# Side-chain swaps in a minibinder for a Saccharothrix CBM2 protein

The target is a CBM2 domain-containing protein from Saccharothrix.

Target sequence: MITLTTTAAAAPAIGSSPVPAQVECRVEHTVTDFGFGFNALLKVTNTGPDPVTGWRVEFDLSPNAVIKTTFGGRFTSSSGHIQVNAPDWLPTLAPGRYANIGFNGSKPTGTGVTASNVTLDDVPCTT

Starting binder: DYEDKFEALYSKIKSLLKKTGGNKKSYADVLSYLKKEIKKLKDTFFSKEMIKFLKNFIEDYFEQ

Computed backbone of the complex, before any changes:
């Protein structure tokens, strides 16, 4: 007599697999091009349901631009891939709140300046 | 909220700069506006960075 015992794997219970915190963000760009330089402001809003503490904003600055003056966070680079860490006075972005990340810099006259691929804690921001 | 106040100030400065068309006669007026707004914000801990950022924006705008 052949006994077929098939144990079906139990589907994970919803309460036994915690939903990871979901970071969601929106970015608004304001760029003024002076030819020899630029001024930019990124407004990064936490559009998710959870606070983001110790936040990190990253973006790609166009390759011919160099940042000289910064505002709104702790910048760790001045060209190429830019990382901005939460400053001591704004450690947390509650849901619906935002960071103003400002920077001035130089570029060759006749070139453009962009800040692309904006992320908050590695999550791409919508525009 | 301080972030809301900064955004409003930045937008107003940008609007004033655009209205001037870079006419250097307007530089003192825009700088005077910033100085007045700085007085309102001097109780905040990040106003030095903000002032530098906004002042450099104004100066560069009239330099171009």
């Amino acid at each position: 007599m052949i006994t077929l015992t098939t144990t079906a794997a139990a589907a994970p219970a919803i309460g036994s697999s915690p939903v990871p915190a979901q970071v969601e963000c929106r970015v608004e760009h304001t760029v003024t091009d002076f030819g020899f330089g630029f001024n930019a402001l990124l407004k990064v809003t936490n559009t998710g349901p959870d606070p983001v503490t110790g936040w990190r904003v990253e973006f790609d600055l166009s390759p011919n631009a160099v940042i000289k003056t910064t505002f709104g966070g702790r910048f760790t680079s001045s060209s190429g891939h830019i990382q901005v860490n939460a400053p001591d006075w704004l450690p947390t972005l509650a849901p619906g709140r935002y960071a103003n990340i400002g920077f001035n810099g130089s570029k060759p006259t006749g070139t453009g300046v962009t800040a692309s691929n904006v992320t908050l804690d590695d999550v791409p921001c919508t525009t | 909220d301080y972030e809301d106040k900064f955004e409003a100030l930045y937008s107003k400065i940008k609007s004033l700069l655009k209205k001037t068309g870079g006419n250097k006669k307007s530089y003192a007026d825009v700088l005077s506006y910033l100085k007045k707004e700085i007085k309102k914000l001097k109780d905040t801990f990040f106003s030095k960075e903000m002032i530098k950022f906004l002042k450099n924006f104004i100066e560069d705008y009239f330099e171009q």

All structures and binding effects described here come from computational prediction, not laboratory measurement.

## Mutant 1

Swapping the binder's phenylalanine 57 to serine sends predicted affinity sharply down from that of the parent sequence, the best design so far. Phe57, in helix 3, rests against the target's Thr32, Phe34 and Asn39. The mutant cannot be placed reliably on the target, presumably because a small, polar serine leaves that surface uncovered. The swap is dropped.

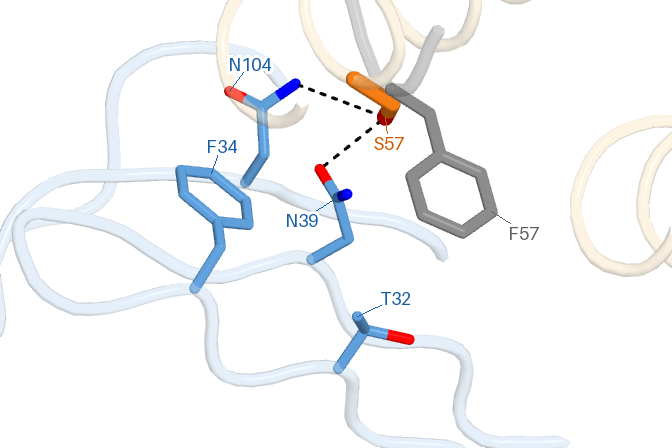
Phenylalanine 57 to serine, with the old side chain gray, the new one orange, and the target's Thr32, Phe34, Asn39 and Asn104 blue. In every panel, a dashed line is a polar contact in that particular model; the text goes by what most predictions agree on, which may be fewer bonds.

## Mutant 2

With phenylalanine 6 to methionine and glutamine 64 to phenylalanine, the binder is predicted to rank far below the parent sequence. Phe6, in helix 1, nestles against the target's Leu41, Phe71 and Asn100, while the terminal Gln64 lies on the target's Phe34 and Phe36. No dependable binding arrangement emerges. Flexible methionine may fit less well than a flat ring, but either swap could be responsible, and neither is kept.

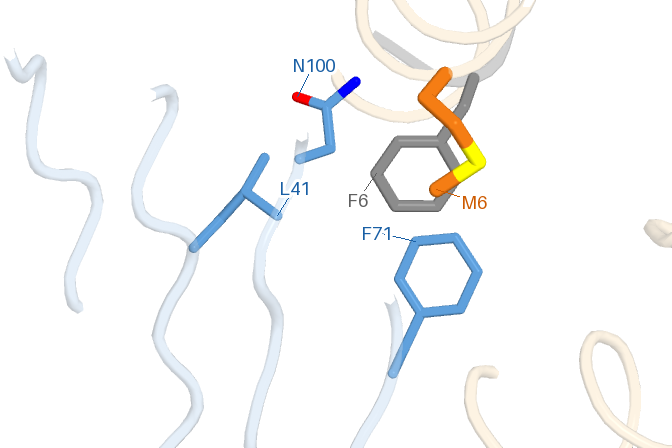
Phenylalanine 6 to methionine, overlaid on the parent's pose beside the target's Leu41, Phe71 and Asn100.

## Mutant 3

Against the parent sequence, phenylalanine 45 to glutamate wins by a wide margin on predicted binding. Phe45, in helix 3, has no consistent partner on the target, whereas Glu45 leans on the target's Trp89. Nearby, the binder's Glu49 gains contact with the target's Phe71 and a hydrogen bond to the Gly72 backbone, although a few contacts elsewhere fade.

Replacing an unengaged hydrophobic ring with a polar side chain may help this end of the helix settle onto the target. This mutant becomes the parent sequence.

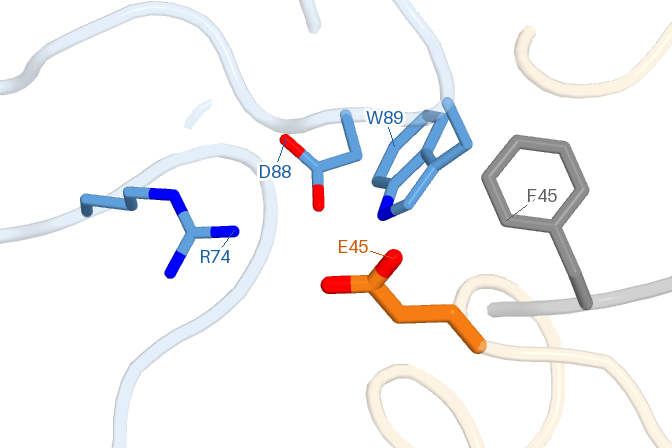
Phenylalanine 45 to glutamate, near the target's Arg74, Asp88 and Trp89.

## Mutant 4

Predicted affinity falls steeply with tyrosine 2 to isoleucine and glutamate 49 to tryptophan. In the parent, Tyr2 of helix 1 touches the target's Trp89, and Glu49 holds its contacts with the target's Phe71 and Gly72. The mutant's position on the target is uncertain. Tryptophan is bulky and cannot accept a hydrogen bond as glutamate does, a plausible cause, though the swaps are not tested separately. Both are discarded.

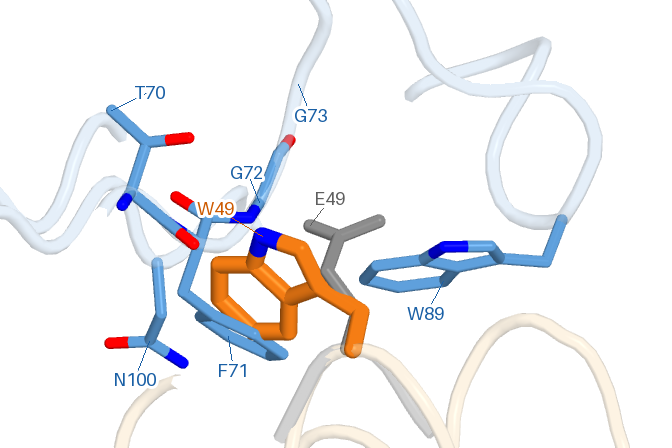
Glutamate 49 to tryptophan, overlaid on the parent's pose near the target's Phe71, Gly72 and Trp89.

## Mutant 5

With glutamate 7 to aspartate and asparagine 56 to glycine, the binder is expected to rank above the parent sequence. Glu7, in helix 1, forms a salt bridge with the target's Lys43 and contacts its Tyr98 and Asn100. The shorter Asp7 gives up Lys43 but hydrogen bonds to both Tyr98 and Asn100. In helix 3, Asn56 hydrogen bonds to the target's Thr69 and Asn104, while Gly56 only grazes Asn104.

The binder's Phe53 also regains contact with the target's Asn39, and its Glu3 trades the target's Leu90 and Asn100 for a salt bridge with Arg97. Smaller side chains may let the helices seat better, but neither swap can be credited alone. Both enter the parent sequence.

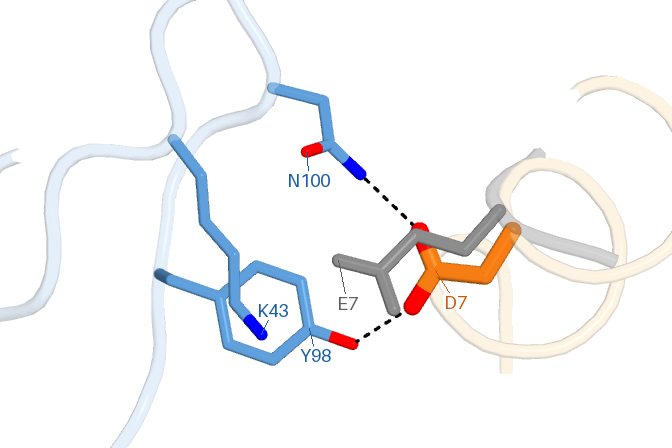
Glutamate 7 to aspartate, with the target's Lys43, Tyr98 and Asn100.

## Mutant 6

Tyrosine 2 to asparagine beats the parent sequence on modelled binding. The tyrosine ring lies against the target's Trp89, which asparagine scarcely reaches. At the binder's other end, Gln64 gains a hydrogen bond to the backbone of the target's Phe36. The local contacts do not explain the gain, though they suggest the ring is dispensable. Asn2 is carried forward.

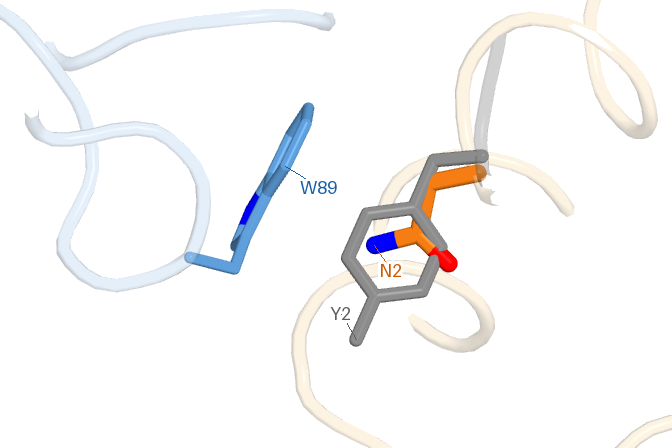
Tyrosine 2 to asparagine, beside the target's Trp89.

## Mutant 7

Predicted affinity for the phenylalanine 53 to lysine mutant drops a long way. Phe53, in helix 3, sits against the target's Phe71, Gly102, Phe103 and Asn104, with a backbone hydrogen bond to Asn104. With lysine, no convincing complex forms in the prediction. Glycine's lack of a side chain leaves room on a strand for a flat ring, and lysine probably fills that space poorly while bringing a charge that is costly to bury. Phe53 stays.

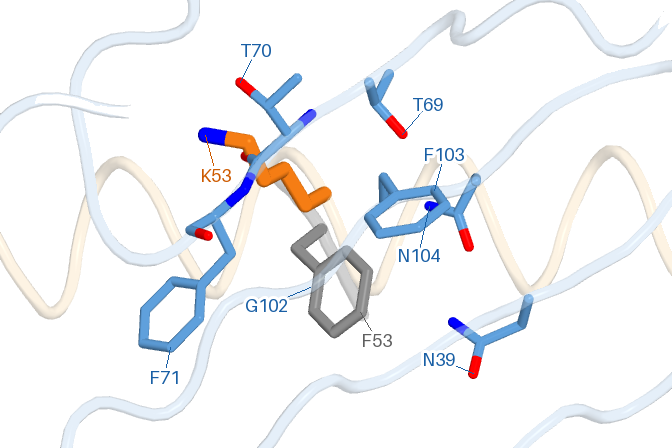
Phenylalanine 53 to lysine, overlaid on the parent's pose among the target's Phe71, Gly102, Phe103 and Asn104.

## Mutant 8

With lysine 14 to histidine, the binder is predicted to rank alongside the parent sequence. Lys14, in helix 1, just brushes the target's Thr30 and Thr32, whereas His14 hydrogen bonds to Thr32. Meanwhile, the binder's Glu3 loses its salt bridge with the target's Arg97. A hydrogen bond at the interface's edge may be worth little more than the bond to water it replaces. The parent keeps Lys14.

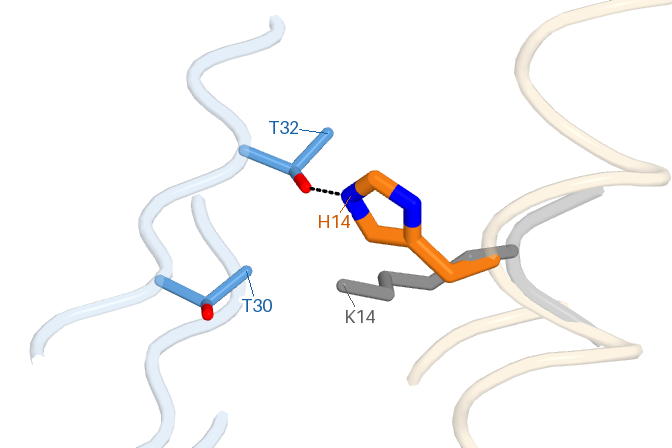
Lysine 14 to histidine, near the target's Thr30 and Thr32.

## Mutant 9

Against the parent sequence, asparagine 2 to tryptophan loses on computed binding. Where Asn2 hardly meets the target's Trp89, tryptophan presses against both Trp89 and Leu90, and the binder's Gln64 loses its hydrogen bond to the target's Phe36. Asparagine has now outranked both tyrosine and tryptophan, so a large ring here may disturb the overall fit despite adding contact. Asn2 remains.

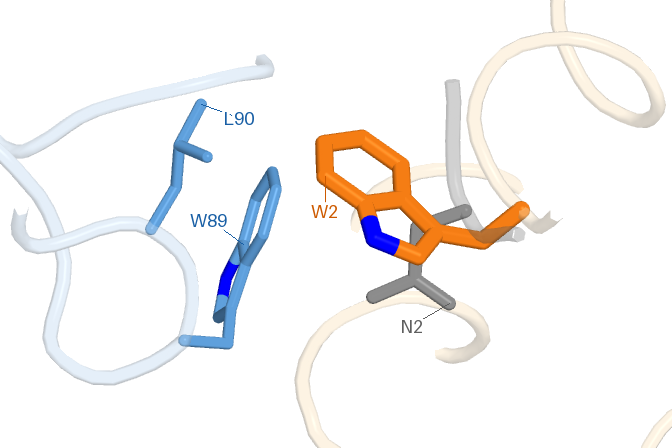
Asparagine 2 to tryptophan, with the target's Trp89 and Leu90.

## Mutant 10

Predicted affinity goes down heavily with phenylalanine 6 to leucine and aspartate 60 to proline. Leu6 keeps the ring's target partners, Leu41, Phe71 and Asn100, but the neighboring Asp7 loses its hydrogen bonds to the target's Tyr98 and Asn100. In helix 3, Asp60 touches the target's Phe34 and forms a salt bridge with its Lys68. Pro60 touches Phe34 and Phe36 but cannot make that bridge.

Proline also lacks the backbone NH that a helix uses for hydrogen bonding. Either swap could contribute to the loss, and both are dropped.

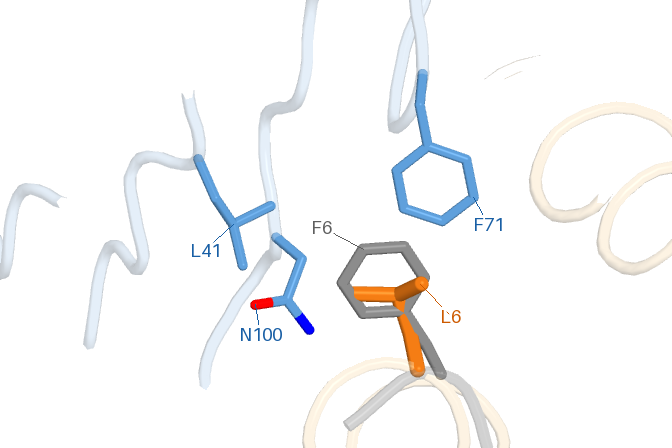
Phenylalanine 6 to leucine, against the target's Leu41, Phe71 and Asn100.

## Mutant 11

With phenylalanine 57 to asparagine, the binder's predicted rank is far below that of the parent sequence. Asn57 still touches the target's Asn39 and adds a hydrogen bond to its Asn104, but loses the ring's contacts with Thr32 and Phe34. The binder's Tyr10 also lets go of Asn39. As with serine, a small polar group seems unable to replace a broad nonpolar face, so Phe57 is retained.

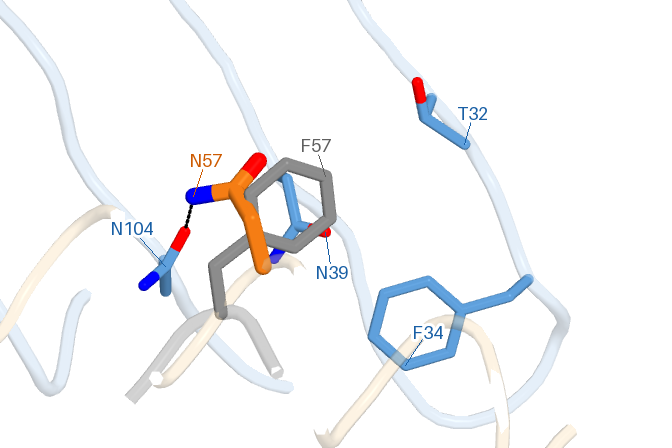
Phenylalanine 57 to asparagine, among the target's Thr32, Phe34, Asn39 and Asn104.

## Mutant 12

Aspartate 1 to tyrosine ties with the parent sequence on expected binding. Asp1, at the binder's N-terminus, forms a salt bridge with the target's Arg97, and Tyr1 lies against the same arginine instead. Arginine can partner either an acid or an aromatic ring, so the two interactions may be comparable, or this end may simply matter little. Asp1 stays.

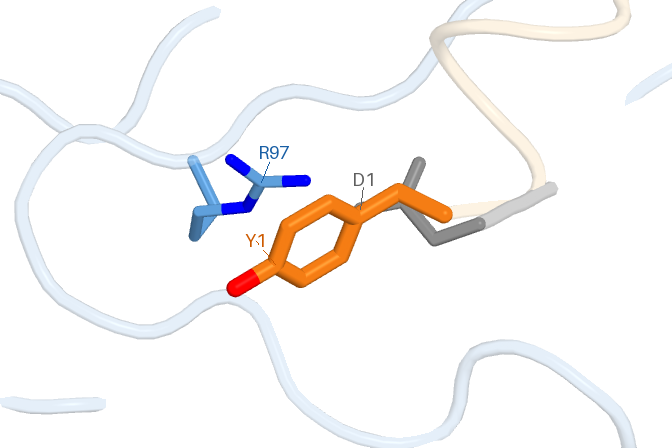
Aspartate 1 to tyrosine, beside the target's Arg97.

## Mutant 13

Predicted affinity declines with glutamate 3 to proline and lysine 52 to glutamate. Pro3, in helix 1, preserves glutamate's contact with the target's Tyr98 but not its salt bridge to Arg97. Position 52, in helix 3, has no lasting target contact before or after, and the binder's Gln64 loses its hydrogen bond to the target's Phe36.

The missing salt bridge is a tempting explanation, but mutant 8 loses it at no clear cost. Proline's rigidity or the charge reversal at position 52 could also matter. Neither swap is adopted.

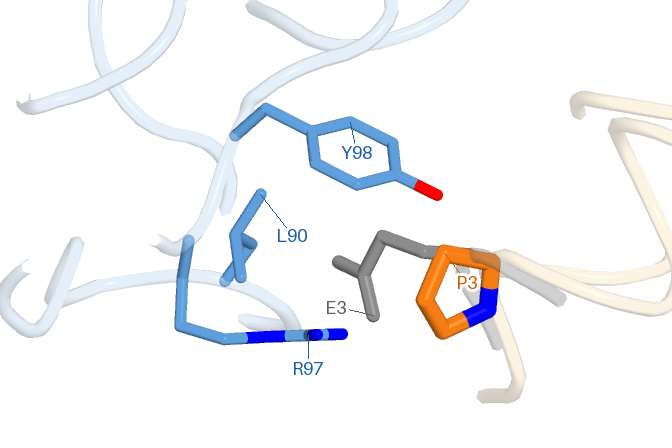
Glutamate 3 to proline, near the target's Leu90, Arg97 and Tyr98.

## Mutant 14

With phenylalanine 57 to valine, the binder is modelled as ranking below the parent sequence. Val57 reaches the target's Asn39 but not its Thr32 or Phe34, and the binder's Tyr10 again loses hold of Asn39. The penalty is milder than with serine or asparagine, which suggests that nonpolar character helps but the ring's size is also needed. The swap is set aside.

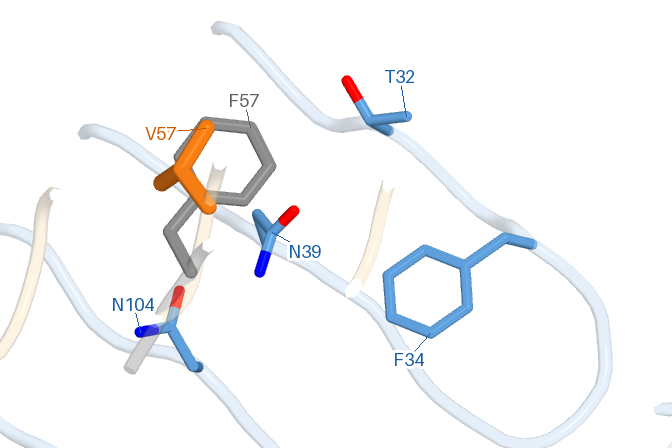
Phenylalanine 57 to valine, with the target's Thr32, Phe34, Asn39 and Asn104.

## Mutant 15

Against the parent sequence, glutamate 45 to arginine comes out level on predicted binding. Glu45 by now only skims the target's Trp89, while Arg45 rests on it and forms a salt bridge with the target's Asp88. However, the binder's Glu49 loses its hydrogen bonds to the target's Gly72 and Trp89, perhaps offsetting the gain.

Since opposite charges do about equally well, the benefit in mutant 3 probably comes from a polar residue replacing phenylalanine, rather than from negative charge itself. Glu45 is kept.

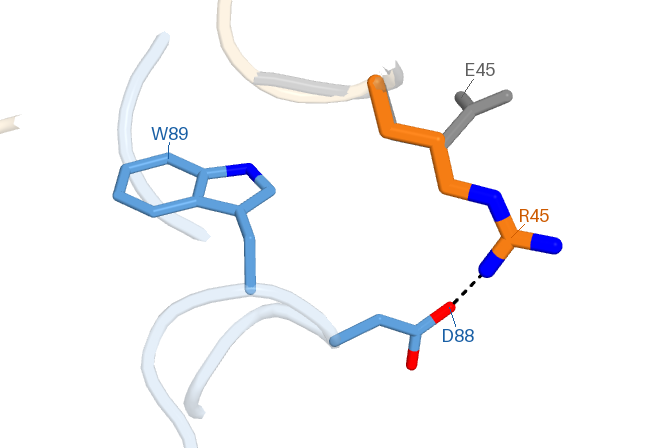
Glutamate 45 to arginine, beside the target's Asp88 and Trp89.

## Mutant 16

Predicted affinity plunges with glutamate 3 to aspartate and phenylalanine 53 to arginine. The swaps shorten the side chain that meets the target's Arg97 and Tyr98, and remove the ring from its Phe71 and Gly102 patch. The prediction finds no trustworthy placement for this mutant. Arg53 is the likelier cause, given the result with lysine alone, although Asp3 may contribute. Neither goes forward.

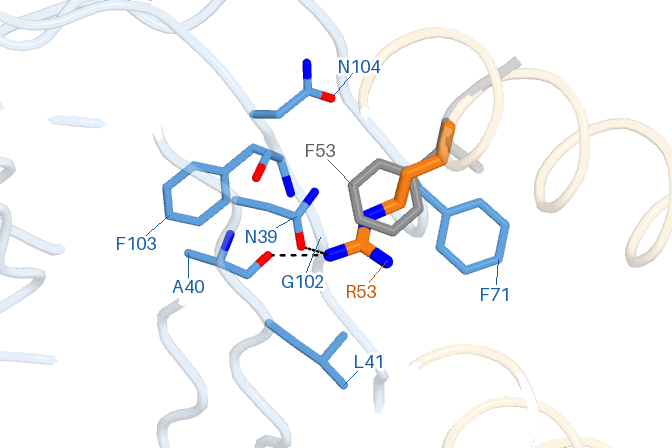
Phenylalanine 53 to arginine, overlaid on the parent's pose near the target's Phe71, Gly102, Phe103 and Asn104.

## Mutant 17

With tyrosine 61 to phenylalanine, the binder is expected to rank about even with the parent sequence. Both rings lie against the target's Phe34 from helix 3, so the hydroxyl appears unnecessary. The binder's Gln64 loses its contacts with the target's Phe36 without a clear penalty, which cautions against reading much into its hydrogen bond in earlier mutants. Tyr61 remains.

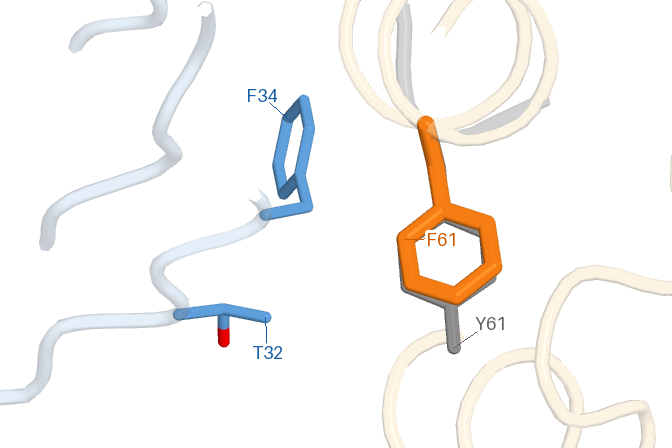
Tyrosine 61 to phenylalanine, near the target's Thr32 and Phe34.

## The resulting design

The best design overall is mutant 6, which carries tyrosine 2 to asparagine, glutamate 7 to aspartate, phenylalanine 45 to glutamate and asparagine 56 to glycine. It is predicted to bind far better than the starting binder, and its interface is modelled with confidence.

Final binder: DNEDKFDALYSKIKSLLKKTGGNKKSYADVLSYLKKEIKKLKDTEFSKEMIKFLKGFIEDYFEQ

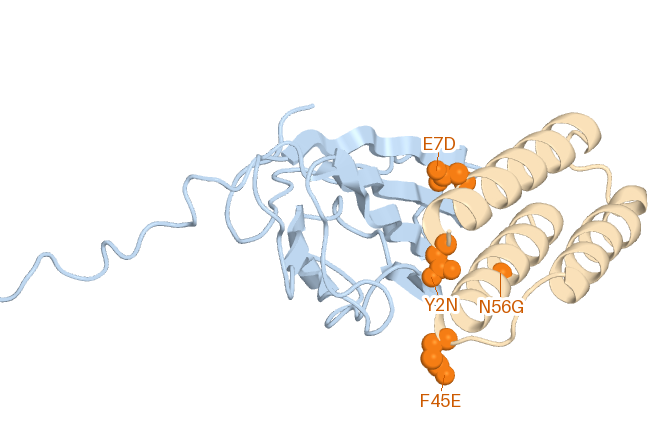
The whole final complex, with the target pale blue, the binder pale orange, and side chains that differ from the start as orange spheres.

## What this target wants from a binder

The predictions most clearly favor large, nonpolar rings at binder positions 53 and 57. Phe53 covers the target's Phe71 and the strand from Gly102 to Asn104, while Phe57 spans its Thr32, Phe34 and Asn39. They also support keeping Phe6 against the target's Leu41 and Phe71, Glu49 by its Gly72 and Trp89, and Asp60 by its Lys68, although these three are changed only in paired swaps. The binder's Tyr10, Phe46 and Met50 add contacts but are never varied.

Around this core, the predictions favor a long polar side chain of either charge at binder position 45, a small polar one at position 2, and Asp7 together with Gly56. Positions 1, 14 and 61 each tolerate the alternative tried.

The changes to avoid, on these predictions, are positive charge at position 53, small or polar side chains at 57, large rings at 2 and phenylalanine at 45. Prolines at 3 and 60 are also suspect. An extra contact at the rim does not by itself improve predicted binding, so the central rings are the first thing to preserve.